A phenylalanine in a target helix offers its ring at the centre of this binding site, with polar and charged side chains around it. The target is a putative PIN-family toxin from a toxin-antitoxin system of an Acidobacteriota bacterium, and the binder is a 65-residue helical minibinder. Every structure and outcome here is computed, not measured in an assay.

Target sequence: MRRVTFDTNVFISALNFGGNPKRLLDMAVAREVEVAISDPIIAEIERVLRVKFKWQADEVADTLKLISSFTQRVEPKQTLDVVKSDPDDNRIVECAVESGSEAIVTHDKDLLRMKEYQGIRVVKVLDFLREGPERGR

Starting binder: MKELTREEIKEIGERAAKWAEENDEDVDEFYSLFLKYVMGDELSDEELEELREIFKKHGLDEYLQ

Backbone model:
């Protein structure tokens, strides 16, 4: 099974807007892809839903339980500073490194501009969906 | 760009998602900029202009200032 890390913004778009991010989230729920997550990413999802999207506390709690049910939690041991423009992006890269993720899936063009970090690809949601659950041959 | 309510933010994101499905296109560039804006991250003047152009492309002119 392929292992990836989602940027916070992929979770947020899937939960609020639907579309291709939701399709990707559904693949993760179905265990077609293994998604790694870390406490900083969980905390950022919670904050954004509660503060920016004004979700009710019980809605946020239920959503975090759902996310925990299909993700693999890791505790990054390294503190990285590879993305200077946005410290929160470094938390995504740290999770991907610690988990041995093959890719980071993100909407963020600053992360996408990296293309790769230590063999970990940085890809768009639609591009990942077109690869499918098993990367070709 | 005008200040957006919670309901407007959701509507904008959903319309972009629906448009992308109907046209078999991705919205990653749009979501990159739009979510950055909604989440309170700083956008450069160039990024803001890009966001405005994408709003026009998706027929979201009513949200422009």
């Amino acid at each position: 099974m392929r292992r990836v890390t989602f940027d916070t913004n992929v979770f947020i778009s899937a939960l609020n807007f639907g579309g291709n991010p939701k399709r990707l989230l559904d693949m993760a729920v179905a265990r077609e892809v293994e998604v790694a997550i870390s406490d900083p990413i969980i905390a950022e999802i919670e904050r954004v839903l509660r503060v920016k999207f004004k979700w009710q506390a019980d809605e946020v709690a239920d959503t975090l339980k759902l996310i925990s049910s299909f993700t693999q939690r890791v505790e990054p041991k390294q503190t990285l500073d590879v993305v200077k423009s946005d410290p929160d992006d470094n938390r995504i890269v740290e999770c991907a490194v610690e988990s041995g993720s093959e890719a980071i899936v993100t909407h963020d063009k600053d992360l996408l501009r990296m293309k790769e970090y230590q063999g970990i690809r940085v890809v768009k949601v639609l591009d990942f969906l077109r690869e499918g659950p098993e990367r070709g041959r | 760009m005008k200040e957006l309510t919670r309901e407007e933010i959701k509507e904008i994101g959903e319309r972009a998602a629906k448009w992308a499905e109907e046209n078999d296109e991705d919205v990653d560039e749009f979501y990159s900029l739009f979510l950055k804006y909604v989440m309170g991250d700083e956008l450069s003047d160039e990024e803001l202009e890009e966001l405005r152009e994408i709003f026009k492309k998706h027929g979201l002119d009513e949200y422009l200032q």

Each mutant is built on the baseline, the best design so far, and replaces it only by outperforming it. Residues are the binder's unless marked as the target's.

Is E14K+E25L+E50V predicted to improve binding?

Result: No, predicted binding is worse. E14 in helix 1 lies against target F17, E50 in helix 3 forms a salt bridge with target K109, and loop residue E25 grazes the surface. None of the replacements holds a steady contact, and the binder shifts. Removing three acids may suit this lysine- and arginine-rich site poorly.

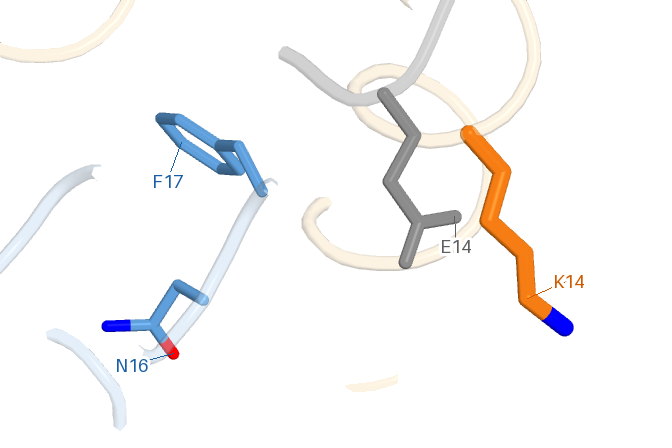
E14K beside target N16 and F17, with the old side chain gray, the new one orange and target residues blue. In every panel, a dashed line is a polar contact in that particular model; the text counts only contacts that most of the models share.

Could K36M+V38E+D41E weaken the modelled interaction?

Result: Yes, it likely weakens it. V38 in helix 2 rests on target F53, which E38 only brushes, and a carboxylate is a poor partner for that ring. E41 keeps a negative charge near target D86, while M36 loses a marginal contact with target D110.

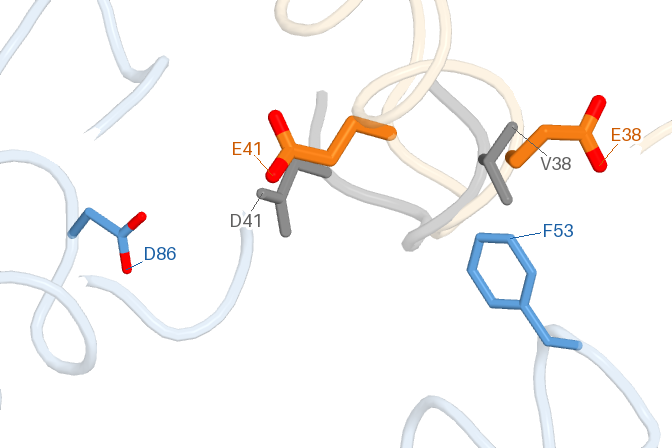
V38E and D41E with target F53 and D86.

What's the predicted verdict on R6V+M39Y+D41N?

Result: Favourable: modelled binding improves, and this becomes the baseline. Y39 in helix 2 keeps methionine's contact with target V48 and adds a backbone hydrogen bond to target K52. Neutral N41 removes the like-charge pairing with target D86. V6 in helix 1 gives up arginine's hydrogen bonds but still sits against target F53 and K54. No swap can be credited alone.

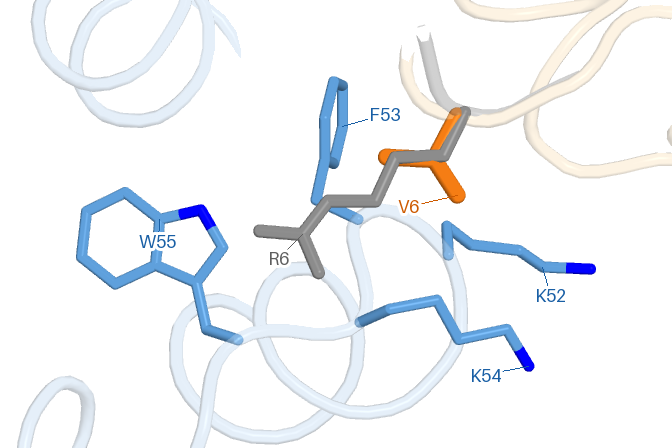
R6V beside target K52, F53, K54 and W55.

Does V6D+D28Q+L35F weaken the computed interaction?

Result: Yes, predicted binding drops sharply, and no reliable bound structure emerges. D6 puts a charge where valine meets target F53, and Q28 replaces an aspartate that hydrogen-bonds to target H107. L35 in helix 2 fits against target N9 and F17, where a rigid ring may be too bulky.

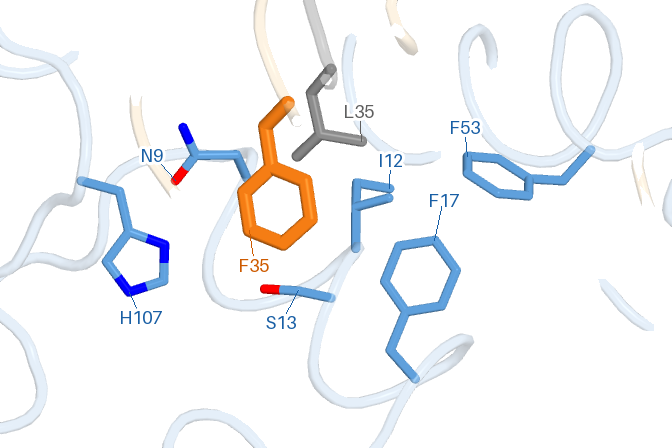
L35F among target N9, I12, S13, F17, F53 and H107.

Does I9M+D24W+D26Q improve predicted binding?

Result: No, it is predicted to be far worse, with no dependable placement of the binder. In the baseline, loop residues D24 and D26 form salt bridges with target R130 and K124, which neutral replacements cannot do. Methionine also changes the shape that position 9 presents to target F17 and F53.

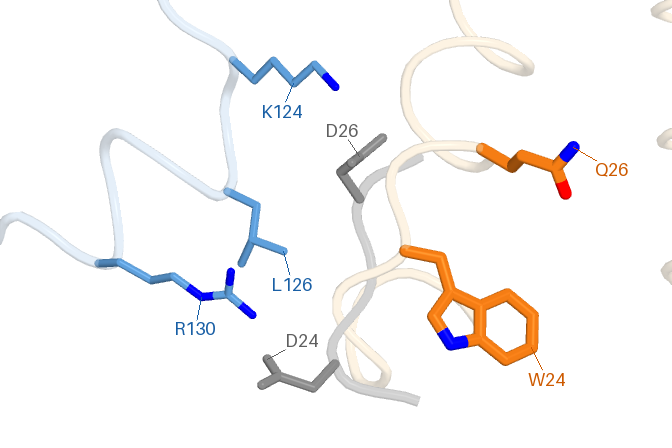
D24W and D26Q, laid onto the baseline's pose, with target K124, L126 and R130.

Could G13M+S32E weaken binding in the model?

Result: Yes, it likely weakens it greatly, leaving the binding mode uncertain. G13 in helix 1 just reaches target F17, so a side chain here may crowd the ring. S32 hydrogen-bonds to the backbone of target K109, and glutamate would bring negative charge near target D108 and D110.

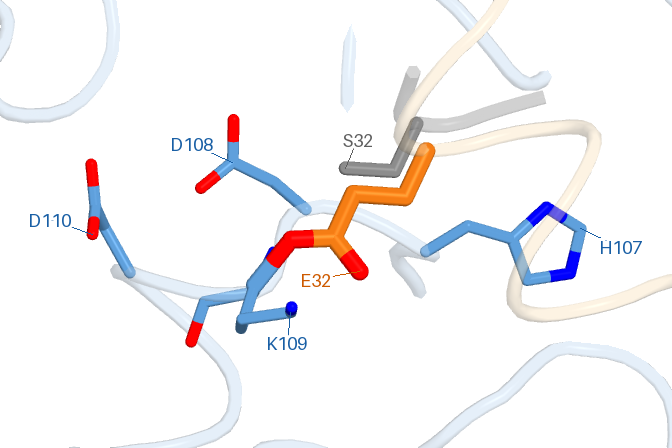
S32E beside target H107, D108, K109 and D110.

What's the computed verdict on V6R+E14R?

Result: Unfavourable, with weaker predicted binding. R6 regains hydrogen bonds to the backbone of target F53 and K54 and adds a salt bridge with target E59. R14 stays on target F17 and bonds to the backbone of target N16. D24 loses its backbone bond to target R130, but the contacts do not readily explain the decline.

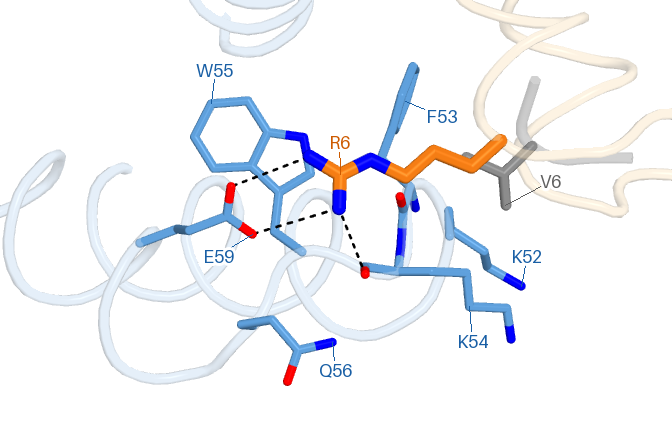
V6R with target F53, K54, W55 and E59.

Is D24P+E25W+Y39N expected to weaken the interaction?

Result: Yes, the modelled interaction weakens. P24 touches target L126 but gives up both the salt bridge and the backbone bond to target R130, and W25 finds no lasting partner. N39 keeps the backbone bond to target K52 yet loses target V48, suggesting that tyrosine's reach matters.

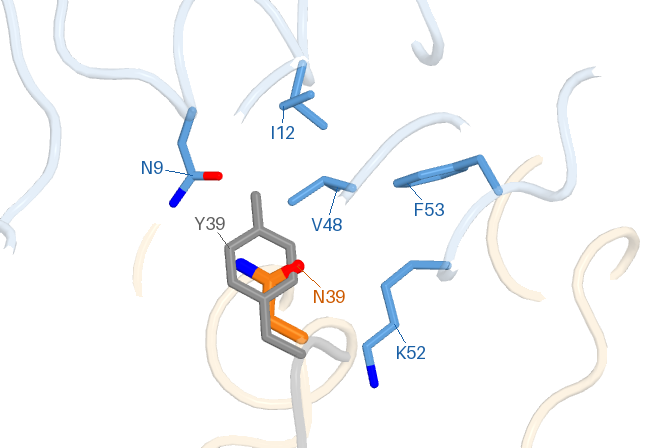
Y39N near target V48, K52 and F53.

Is E25R+E29P+Y31F predicted to improve binding?

Result: No, computed binding worsens. Without its hydroxyl, F31 in helix 2 still meets target F17 and H107 but loses target S13. R25 stays peripheral, and P29 loses a faint contact with target K109. Proline may also disturb the helix, since nearby D28 and S32 both lose their hydrogen bonds to the target.

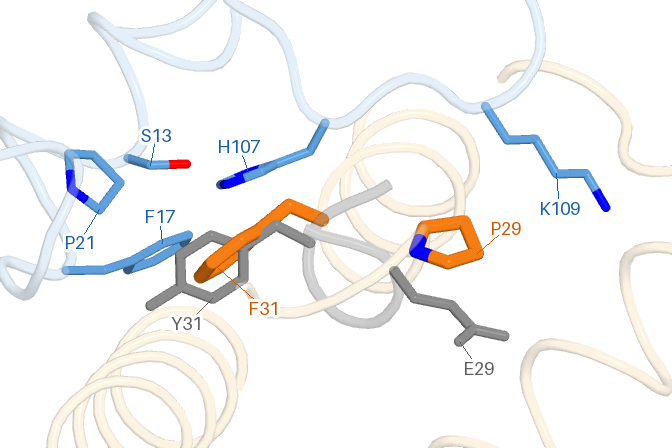
Y31F and E29P with target S13, F17, H107 and K109.

Could D24N+E25D+Y39H weaken the modelled interaction?

Result: Yes, weaker binding is likely. N24 keeps the backbone bond to target R130 but lacks the charge for a salt bridge. H39 touches target V48 without bonding to target K52, and D25 remains marginal. D28 gains a salt bridge with target K124 while losing its hydrogen bond to target H107.

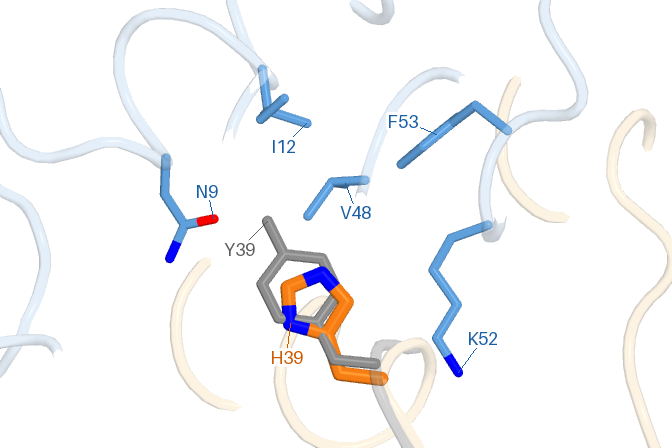
Y39H near target V48, K52 and F53.

What's the predicted verdict on A20S+S32H?

Result: Favourable: binding is expected to improve, and both swaps join the baseline. A20 in helix 1 has no stable contact, whereas serine's hydroxyl lets S20 hydrogen-bond to target N20. H32 trades serine's bond to the backbone of target K109 for packing against target H107 and D108. Either change could account for the gain.

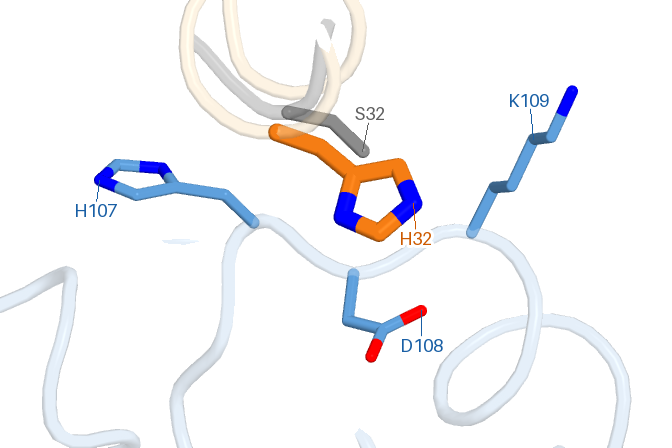
S32H beside target H107, D108 and K109.

Does G13T+D28T+L35F weaken the computed interaction?

Result: Yes, predicted binding falls steeply, and the model cannot place the binder with confidence. T13 and F35 both add bulk around target F17, where glycine and leucine sit in the baseline. T28 puts a branched side chain where aspartate meets target H107 and K124. Crowding is plausible but unproven.

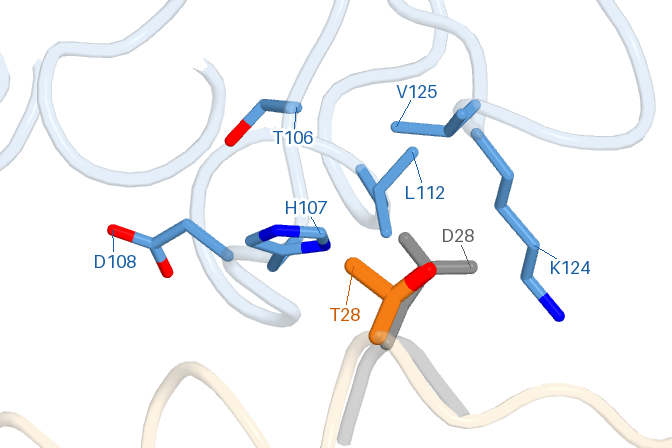
D28T, laid onto the baseline's pose, with target T106, H107, D108 and K124.

Does D24V+H32R+L35T improve predicted binding?

Result: No, the prediction is far worse and gives no trustworthy complex. V24 cannot form the salt bridge with target R130, and R32 puts a positive charge near target K109. Threonine is shorter and more polar than L35, so it probably covers target N9, I12 and F17 less well.

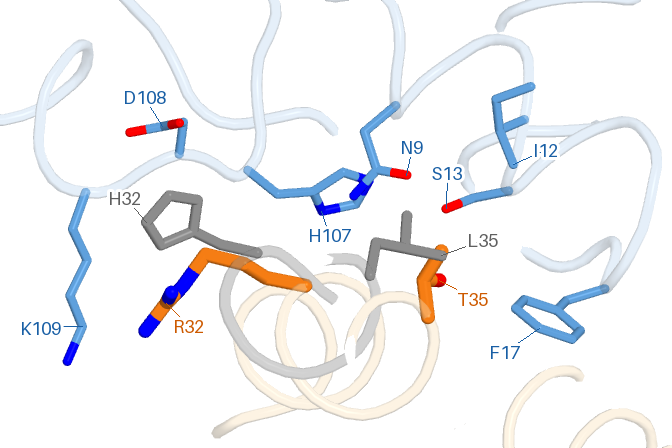
L35T and H32R with target N9, I12, F17, H107, D108 and K109.

Could I9V+E14Q+D28S weaken binding in the model?

Result: Unlikely; the prediction is stronger binding, and all three swaps enter the baseline. The smaller V9 still touches target F17 and F53. Q14 stays on target F17, and its amide, a donor that glutamate lacks, bonds to the backbone of target N16. S28 loses aspartate's hydrogen bond but still nestles against target H107 and K124. A17 also comes to rest on target F17.

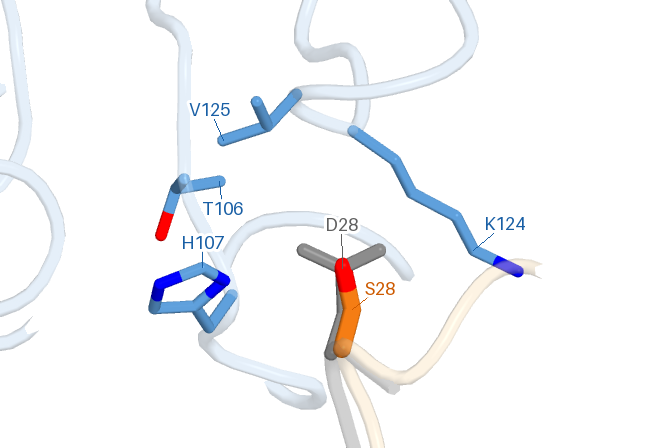
D28S with target T106, H107, K124 and V125.

What's the computed verdict on A17Q+S28Y+F34A?

Result: Strongly unfavourable, with much weaker predicted binding and no settled pose. Q17 and Y28 enlarge small residues that lie directly against target F17 and H107, respectively, and may not fit. F34 only skims target F17, but removing its ring could loosen the binder's own core.

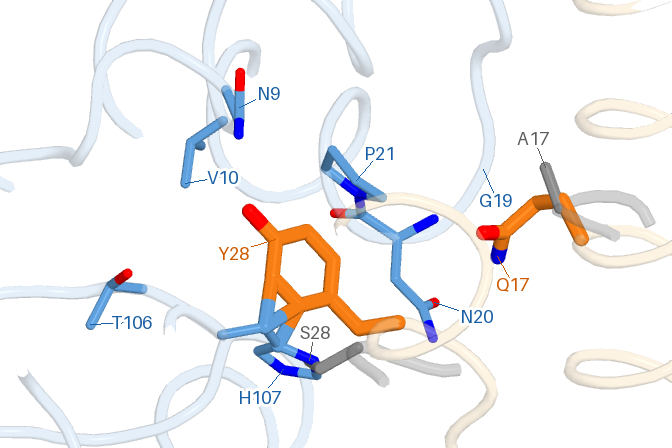
S28Y and A17Q with target G19, N20, P21, T106 and H107.

Is G13N+D26G+L35H expected to weaken the interaction?

Result: Yes, modelled binding is far weaker, and the bound arrangement is unreliable. N13 and H35 bring polar groups toward the nonpolar ring of target F17, while G26 removes the carboxylate that pairs with target K124.

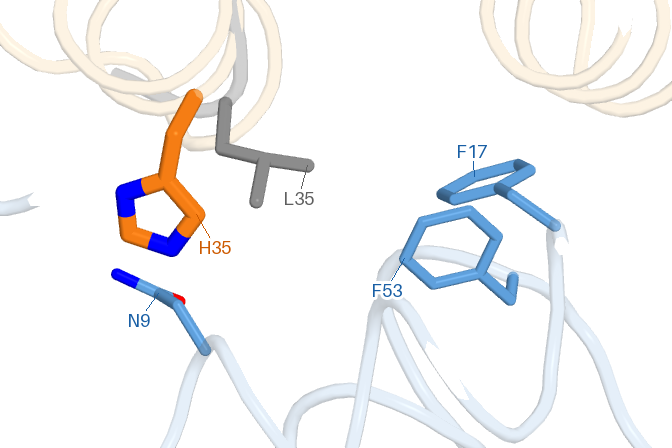
L35H beside target N9, F17 and F53.

The best design carries R6V+I9V+E14Q+A20S+D28S+S32H+M39Y+D41N. Its predicted binding is far better than the starting binder's, and its interface is modelled with confidence.

Final binder: MKELTVEEVKEIGQRAAKWSEENDEDVSEFYHLFLKYVYGNELSDEELEELREIFKKHGLDEYLQ

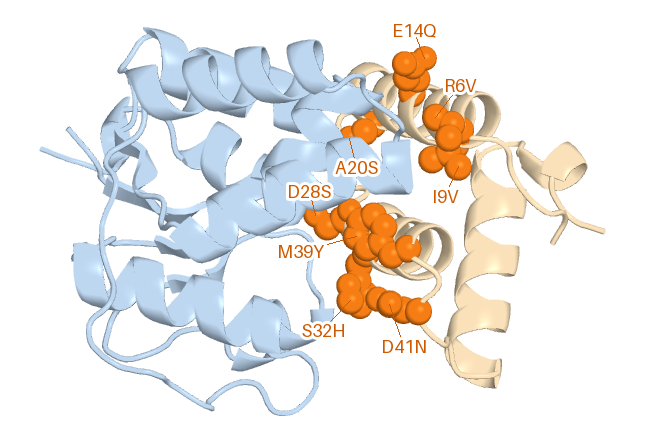
The final complex, with the target pale blue, the binder pale orange and side chains that differ from the start as orange spheres.

The predictions favour a close, largely nonpolar fit around target F17 and F53, supplied by V6, V9, A17, Y31 and L35, with glycine leaving room at position 13. Every mutant that replaces G13 or L35 is predicted to fare far worse. Swaps always come in groups, however, so each preference is an inference.

Around that centre, the models favour neutral hydrogen-bonding side chains: Q14 for the backbone of target N16, S20 for target N20, and Y39, which bonds to target N9 and also covers target V48 and K52. Serine at 28 suits the space by target H107 and K124, and histidine at 32 lies against target D108 and K109. Aspartates at 24 and 26 complement target R130 and K124.

The predictions argue against losing those loop charges, placing acids against target F53 or near target D86, introducing bulk at 13, 17 or 28, and putting proline in helix 2. They also suggest that extra contacts from long basic side chains in helix 1 need not make a better binder.